# Fitting a helical minibinder to an NlpC/P60 protein

How does a small protein grip a surface that is both oily and charged? The site on this target, an NlpC/P60 domain-containing protein from Chitinophagaceae, mixes nonpolar side chains with acidic ones and exposed backbone. A binder has to cover the nonpolar parts while replacing the hydrogen bonds that the polar groups would otherwise make with water. Every structure and binding outcome here is computed, not measured.

Target sequence: MMKHLFTYLSAIILLSSCSMVKSVLQPKQTAVSQAPASEPMPEVKPENKRAKVGSSSTVNNSTAFQTKEISGYSASLELFSLQQFKYAIRLDVPVEALQNKSLYNLIDEWWGTPYRLGGTTQRGIDCSAFVQTLMFGVFALQLPRTAREQKESTTWIPMSDLREGDLVFFNTRGSVSHVGVYLHNNKFVHASTSGGVMISDLNETYWSRKLIGAGRLAGTVPLP

Starting binder, 63 residues: MSSFLMRIARALRSALLDLREAAGGDGDGQRRVARLAYLIYEAFKRYMPDGERDEARRLLARI

Here is the predicted structure of the unmutated complex.
Amino acid sequence: MMKHLFTYLSAIILLSSCSMVKSVLQPKQTAVSQAPASEPMPEVKPENKRAKVGSSSTVNNSTAFQTKEISGYSASLELFSLQQFKYAIRLDVPVEALQNKSLYNLIDEWWGTPYRLGGTTQRGIDCSAFVQTLMFGVFALQLPRTAREQKESTTWIPMSDLREGDLVFFNTRGSVSHVGVYLHNNKFVHASTSGGVMISDLNETYWSRKLIGAGRLAGTVPLP
Amino acid sequence: MSSFLMRIARALRSALLDLREAAGGDGDGQRRVARLAYLIYEAFKRYMPDGERDEARRLLARI
Repeated sequence: MMKHLFTYLSAIILLSSCSMVKSVLQPKQTAVSQAPASEPMPEVKPENKRAKVGSSSTVNNSTAFQTKEISGYSASLELFSLQQFKYAIRLDVPVEALQNKSLYNLIDEWWGTPYRLGGTTQRGIDCSAFVQTLMFGVFALQLPRTAREQKESTTWIPMSDLREGDLVFFNTRGSVSHVGVYLHNNKFVHASTSGGVMISDLNETYWSRKLIGAGRLAGTVPLP
Repeated sequence: MSSFLMRIARALRSALLDLREAAGGDGDGQRRVARLAYLIYEAFKRYMPDGERDEARRLLARI
């Protein structure tokens, strides 16, 4: 009985992999439990200052009309990208919730980038530089370099109103000293001092105790 | 029942890692592995208690 079940499951996996030959797309990494993050130390100079109007990553005021069509069919699963499937598991949400492909593509490009105080590159990046990189690359928003200045650029919002693209701020060193980008399901992406660029959970004791609050940027909200 | 599903999840993760390695730099192959991992997680999420669900999620999120 058990042998037949395992044989059936194995056959299904093998049949779906007939186009697969070799794989090492992701570096071999163990899943890291949400490790504590240390605060970035000093402020760093602004890296990129571009005209605010980016080319394409404007937050759309699109209706939910198109997303409803996708959720109804298993054949619609052929339309989702690699990153949408990966991050749906990581965020513990249906893949249909992840409509901003460019956001998850950019997160994946930076995934696992080591932390480096004052860093701005894939060799090492700090928390506020990573937020600059995401918000510019996805939403064409230019942010100031430091977490404190980024907080001052936001409209403060209740935690119950969080949505994808809002900023979350933490006191890891006695002031506004850490920042991330909220995604879904109480999860946020950030450059952590212990794990590099990763997703963490706001409900985890370490993060919940250090949370200051959340702020929204105008360019991630539909215009009135 | 949940211990059984966790043993299956670990075995399937091992098979998924082998498939990912076999796909190599083939972007479509990598996407198919990620889709399969997602479908496996969605199936297991329905039947696992919350504590084991987080463990299964962490195992499959590494794919």

The binder's second helix lies along the target's L82, F85 and I89, with the target's acidic E78 at one end and D92 at the other. The third helix sits by the target's I89 and R90. Each mutant is compared with its parent, the best design so far. Replacements always refer to the binder.

## 1. R35K

R35, on helix 2, forms a salt bridge with the target's E78 and rests against its F85. The predicted binding of R35K is improved relative to the parent.

Lysine keeps both interactions as the pose shifts. Its slimmer tip may fit more easily, though the contacts alone do not explain the gain. This mutant becomes the parent.

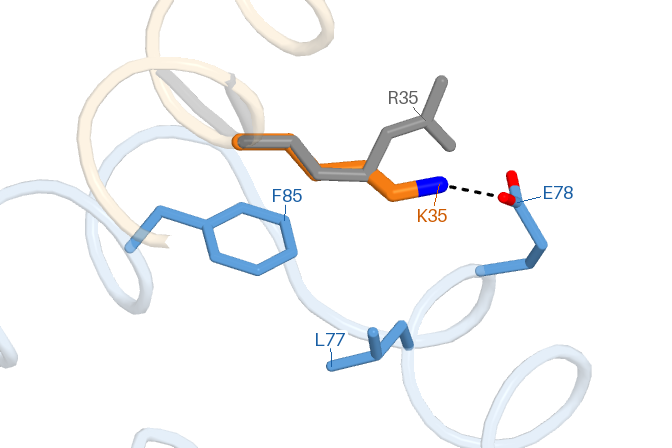
R35K beside the target's L77, E78 and F85, with the old binder laid onto the new pose; the old side chain is gray, the new one orange and target residues blue. In every panel, a dashed line is a polar contact in that particular model; a bond that most other predictions lack is treated as absent in the text.

## 2. D18F/R31N/R58H

D18 on helix 1 and R58 on helix 3 make no lasting target contact. R31, on helix 2, pairs with the target's E78, hydrogen-bonds to its F80 backbone and lies against S81 and L82. Together, these replacements greatly compromise the predicted affinity.

N31 keeps only the backbone bond, while F18 and H58 stay unengaged. Losing arginine's charge and reach is the likeliest cause, although it is not tested alone. The parent stands.

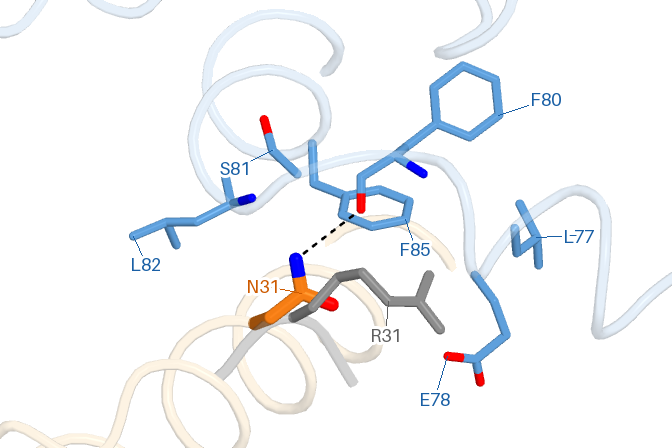
R31N near the target's E78, F80, S81 and L82.

## 3. A37M

A37, on helix 2, just grazes the target's I89. After A37M, the binder is expected to bind far more loosely.

Methionine also only grazes that residue, so the contacts offer no explanation. The pose shifts, perhaps because there is little room for a longer side chain. Alanine stays.

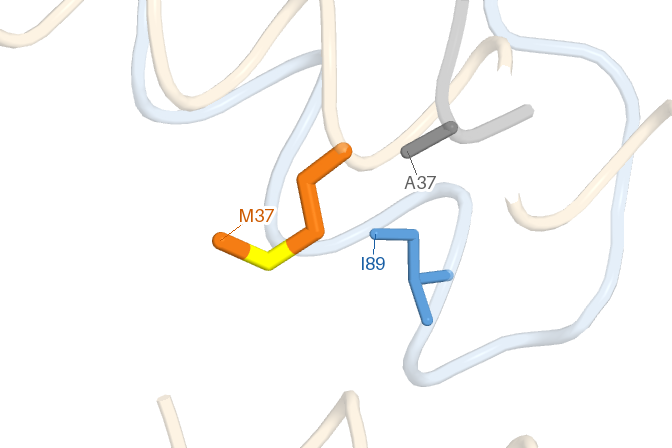
A37M next to the target's I89.

## 4. A43I

A43 is on helix 2 but has no regular partner on the target. For A43I, the computed binding verdict is neutral.

The pose adjusts, yet isoleucine finds no partner either. Extra nonpolar surface probably offers little when it has nothing to cover. The replacement is not kept.

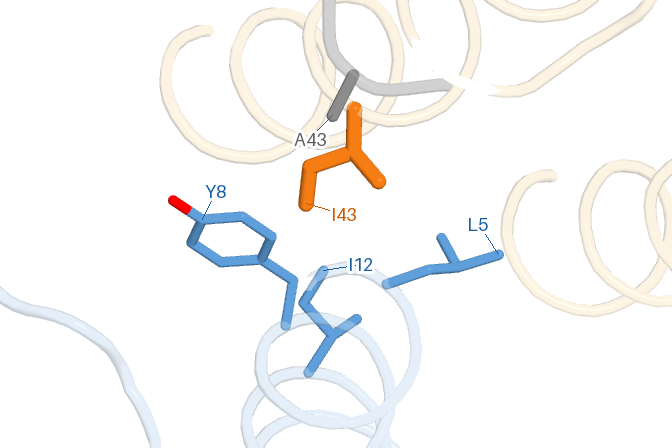
A43I with the target's L5, Y8 and I12.

## 5. L12K/S14P/L60R

On helix 1, L12 touches the target's I12, and S14 makes no stable contact. L60, on helix 3, lies against the target's I89. The model says these replacements severely weaken the interface.

The binder adopts a different pose, with K12 and P14 free of the target. R60 touches the target's D92 but also nears its positive K187. Lost nonpolar packing, charge repulsion and proline's tendency to break helices could all contribute. None of the replacements is kept.

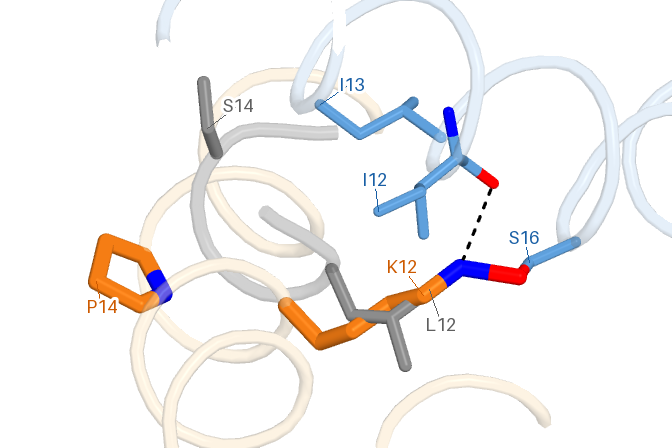
L12K/S14P near the target's I12, I13 and S16, with the old binder laid onto the new pose.

## 6. Y38M

Y38, in the middle of helix 2, nestles among the target's F85, A88, I89, P94 and V95 and hydrogen-bonds to the V95 backbone. Relative to the parent, Y38M is predicted to bind far worse.

In a different pose, methionine touches the target's L82, F85, K86 and I89, and the backbone bond is gone. A flexible nonpolar chain apparently cannot stand in for a flat ring with a polar tip. Tyrosine stays.

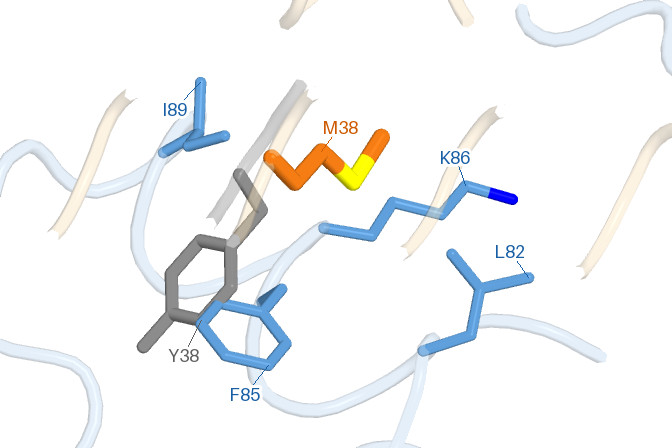
Y38M among the target's L82, F85, K86 and I89, with the old binder laid onto the new pose.

## 7. R62L

R62, near the end of helix 3, has no persistent target contact. The binding prediction for R62L is essentially unchanged from the parent.

Leucine is equally unengaged, though a shift in pose brings the binder's A61 against the target's I89. The charge here seems to matter little. The parent is retained.

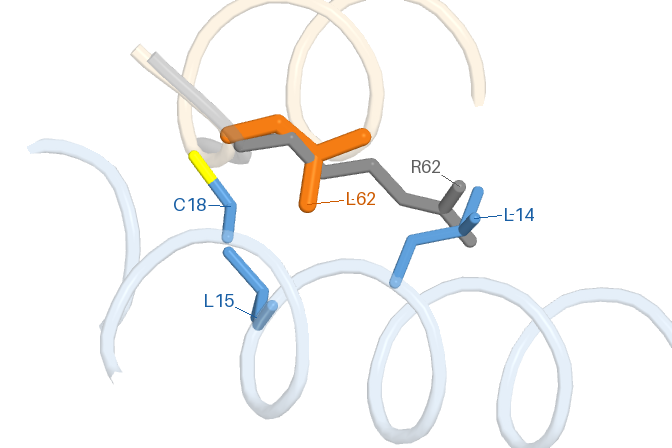
R62L with the target's L14, L15 and C18, the old binder laid onto the new pose.

## 8. Y38F

Y38F removes just the hydroxyl from the tyrosine that contacts the target from F85 to V95. In the binder, this replacement gives a sharply lower predicted affinity.

No reliable pose emerges, so new contacts cannot be described. Because the ring is preserved, the result suggests that the hydroxyl, the presumed partner of the target's V95 backbone, helps fix the binder in place. Y38 is retained.

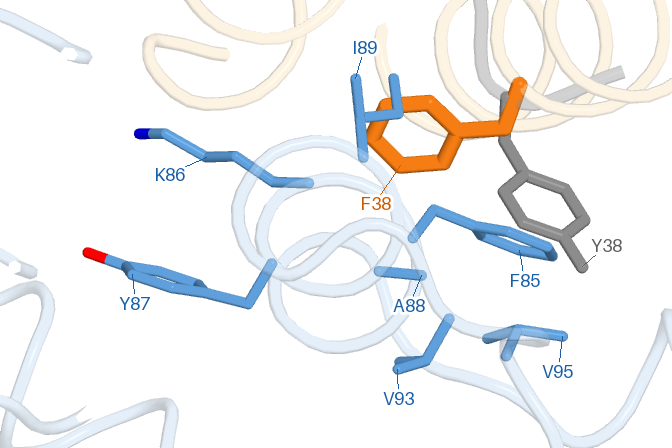
Y38F laid onto the parent's pose, near the target's F85, A88, I89 and V95.

## 9. D18S/Y38W/Y41M

D18 is unengaged, and Y38 bonds to the target's V95 backbone amid nonpolar neighbors. Y41, one turn along helix 2, touches the target's I89 and hydrogen-bonds to its D92. After these replacements, the binder is expected to bind more loosely.

W38 contacts the target's Y73, L77, F85, I89 and V95 without the backbone bond. S18 and M41 make no lasting contact. The broader ring probably fails to repay the lost hydrogen bonds, though the effects cannot be separated. The mutant is set aside.

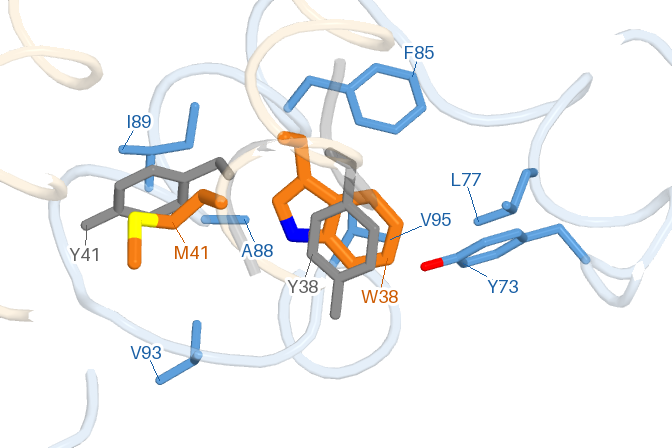
Y38W/Y41M with the target's Y73, L77, F85, I89 and V95.

## 10. K35W/L36H/R57M

K35 pairs with the target's E78 and touches F85, while its neighbor L36 meets the target's Y8. R57, on helix 3, lies against the target's I89 and D92 and bonds to its R90 backbone. The computed verdict on this combination is strongly unfavorable.

W35 rests on the target's S74, L77 and F85, H36 moves to its S16 and M20, and M57 disengages. Neither position 35 nor the binder's unchanged R31 now forms a salt bridge with E78. Losing polar anchors at both ends of the site is a plausible cause. The parent stands.

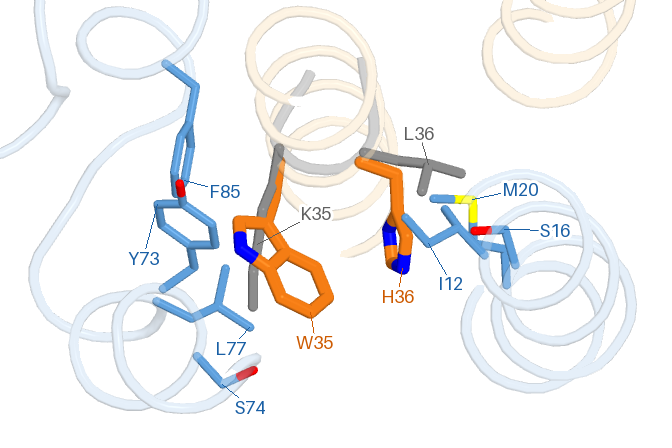
K35W/L36H near the target's S16, M20, S74, L77 and F85, with the old binder laid onto the new pose.

## 11. K35G/L39W/R58E

K35 bridges to the target's E78, L39 on the same helix brushes its L77, and R58 has no regular contact. The model says this set weakens the interface.

G35 scarcely reaches the target, W39 settles against the target's Y73, and E58 remains free. The binder's R31 again loses its salt bridge to E78, along with its bond to the target's F80 backbone. This hints that K35 helps position R31, and glycine may also loosen the helix. Nothing is carried forward.

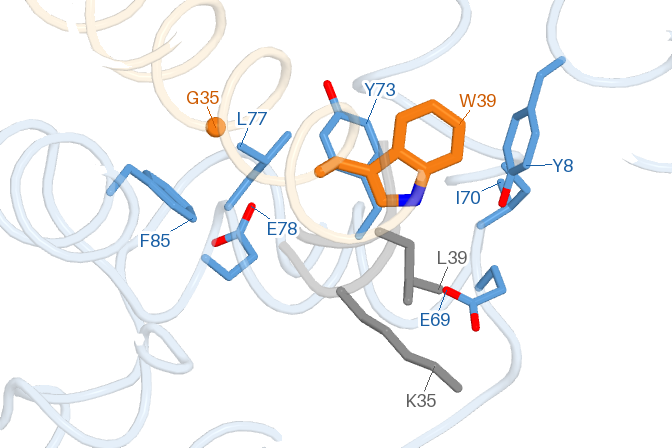
L39W/K35G near the target's Y73, L77, E78 and F85.

## 12. R31N/A34I/K35W

R31 and K35 both pair with the target's E78, and A34, between them, sits against its L82. Relative to the parent, this mutant is predicted to bind much worse.

The model finds no dependable pose. Both positive partners of E78 are gone, and the added bulk at 34 and 35 may crowd the interface, but no single replacement can be blamed. The parent is unchanged.

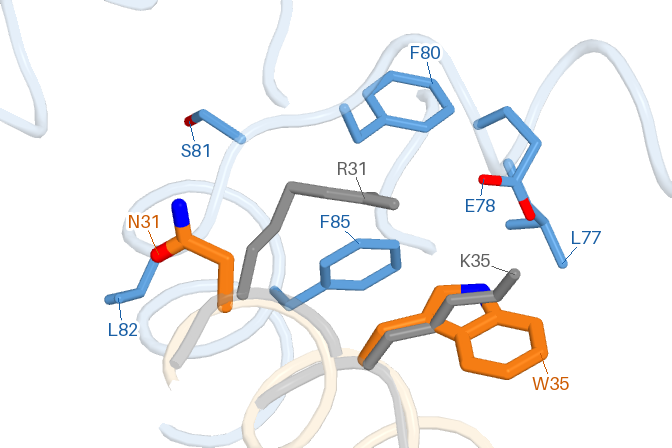
R31N/K35W laid onto the parent's pose, near the target's E78, F80, L82 and F85.

## 13. Y41E

Y41 lies against the target's I89 and D92 and hydrogen-bonds to the latter. The predicted binding of Y41E is greatly weakened relative to the parent.

The binder cannot be placed with confidence. In the parent's pose, glutamate would set a negative charge beside the target's D92 and remove the ring from I89, which likely explains the loss. The replacement is dropped.

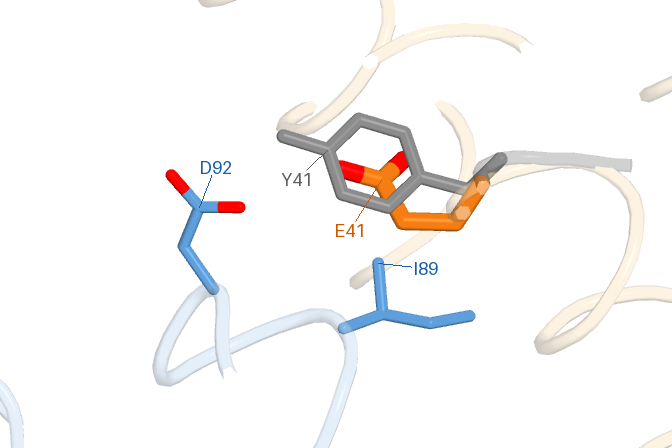
Y41E laid onto the parent's pose, beside the target's I89 and D92.

## 14. Y41W/F44L/A61S

Y41 contacts the target's I89 and D92, and F44, also on helix 2, skims its L5. A61, on helix 3, touches the target's R90 and bonds to it through the binder's backbone. Together, these replacements give an improved predicted affinity.

W41 keeps the I89 packing and the hydrogen bond to D92. L44 skims the target's L9, and S61 touches both its I89 and R90, without the backbone bond. Tryptophan offers a ring and a hydrogen-bond donor, a pairing that methionine and glutamate lack, but credit belongs to the set as a whole. All three join R35K in the new parent.

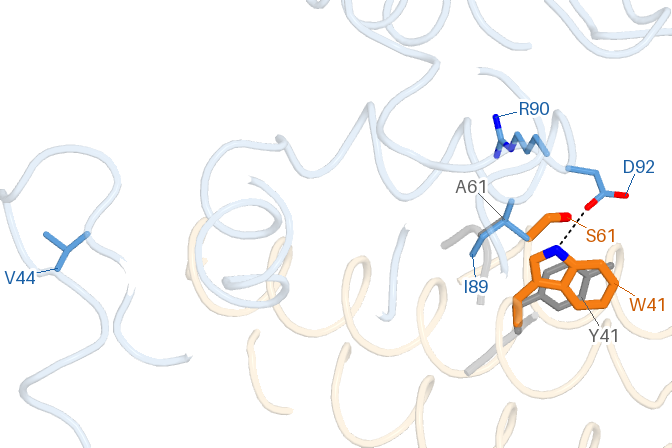
A61S/Y41W near the target's I89, R90 and D92.

## 15. L19I/K35Y/S61L

L19, on helix 1, has no stable contact. K35 now lies along the target's L77 and F85 while pairing with E78, and S61 touches the target's I89 and R90. After these replacements, the binder is expected to bind more loosely.

I19 brushes the target's M20, and L61 keeps serine's partners. Y35 bonds to the target's Y73 backbone and touches S76, L77 and F85, but gives up the salt bridge. As in the other mutants with an uncharged residue here, that loss may outweigh any new contacts. The parent stands.

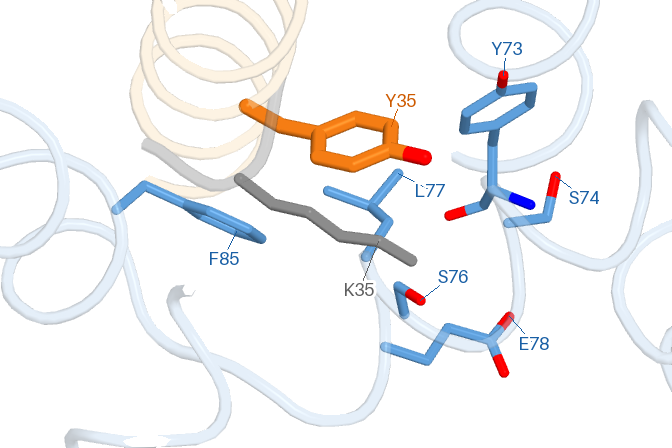
K35Y among the target's Y73, S76, L77, E78 and F85.

## 16. R31E/Y38K/K45R

R31 pairs with the target's E78 and bonds to its L77, E78 and F80 backbone. Y38 occupies its niche by the target's V95, and K45, on helix 2, pairs with the target's D92. The computed verdict on these replacements is strongly unfavorable.

The pose is different, and E31 disengages, plausibly repelled by E78. K38 forms a salt bridge with the target's E96 but loses the V95 backbone bond. R45 keeps its salt bridge and adds contacts with the target's D92 backbone, V93 and P94. These gains seem unable to offset the losses at 31 and 38, and none is kept.

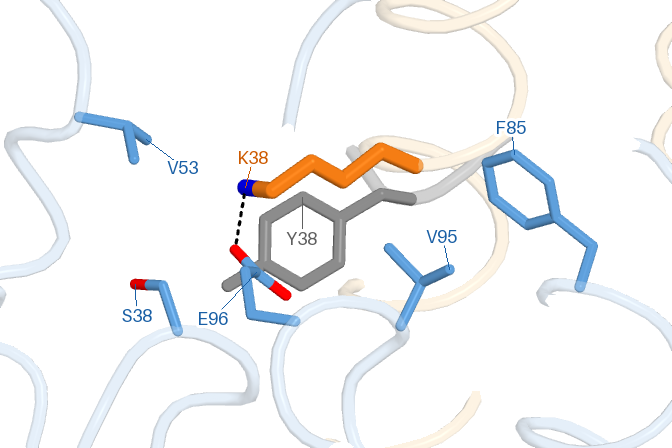
Y38K near the target's F85, V95 and E96, with the old binder laid onto the new pose.

## 17. F4Y/A37Q/R53F

In this parent, F4 on helix 1 is unengaged, A37 grazes the target's I89, and R53 on helix 3 pairs with the target's D92. The model says these replacements greatly weaken the interface.

Q37 presses against I89, while Y4 and F53 have no lasting partners. The binder's W41 and R57 lose their hydrogen bonds to the target's D92 and R90 backbone, respectively. The missing salt bridge may matter, as may extra bulk at 37, which would agree with A37M. The parent is retained.

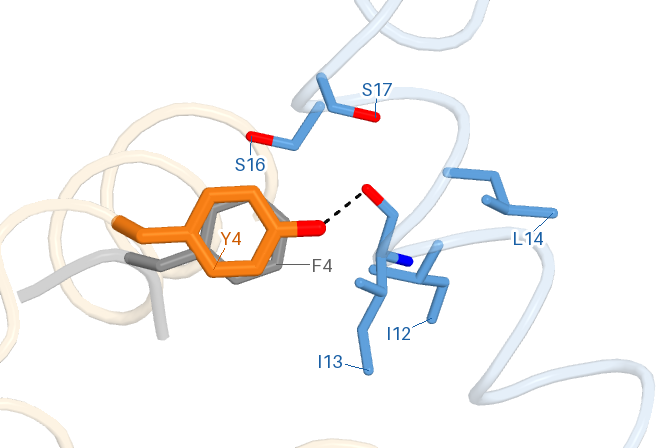
F4Y with the target's I12, I13, S16 and S17, the old binder laid onto the new pose.

## The best design

Mutant 14 is the best overall, carrying R35K/Y41W/F44L/A61S. It is predicted to bind far better than the starting design, with a confidently modelled interface.

Final sequence: MSSFLMRIARALRSALLDLREAAGGDGDGQRRVAKLAYLIWEALKRYMPDGERDEARRLLSRI

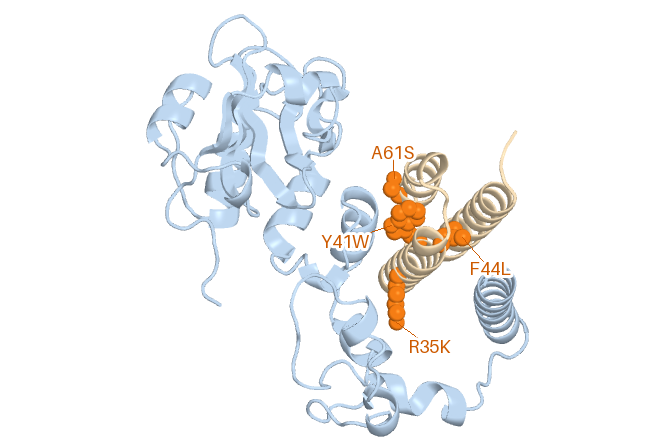
The whole final complex, with the target pale blue, the binder pale orange and side chains that differ from the start as orange spheres.

## What this target wants

The predictions favor a nonpolar center held between charged anchors. At the center, binder position 38 calls for tyrosine, which packs among the target's F85, A88, I89, P94 and V95 and bonds to the V95 backbone. Even phenylalanine fares poorly. Position 41 suits an aromatic hydrogen-bond donor, tyrosine or tryptophan, that can serve both the target's I89 and D92.

At one end, the target's E78 favors long, positive side chains, the binder's R31 and K35. At the other, the binder's K45 and R53 pair with the target's D92, while R57 bonds to its R90 backbone and S61 rests on its I89 and R90. Support for R31 and these latter positions comes from contacts and combined replacements, so it is less direct.

The predictions favor keeping alanine at binder position 37 and, more tentatively, at 34. They argue against acids facing the target's E78 or D92, against proline within a helix, and against trading salt bridges for bulky rings. Nonpolar replacements at the binder's unengaged positions 43 and 62 bring no predicted benefit.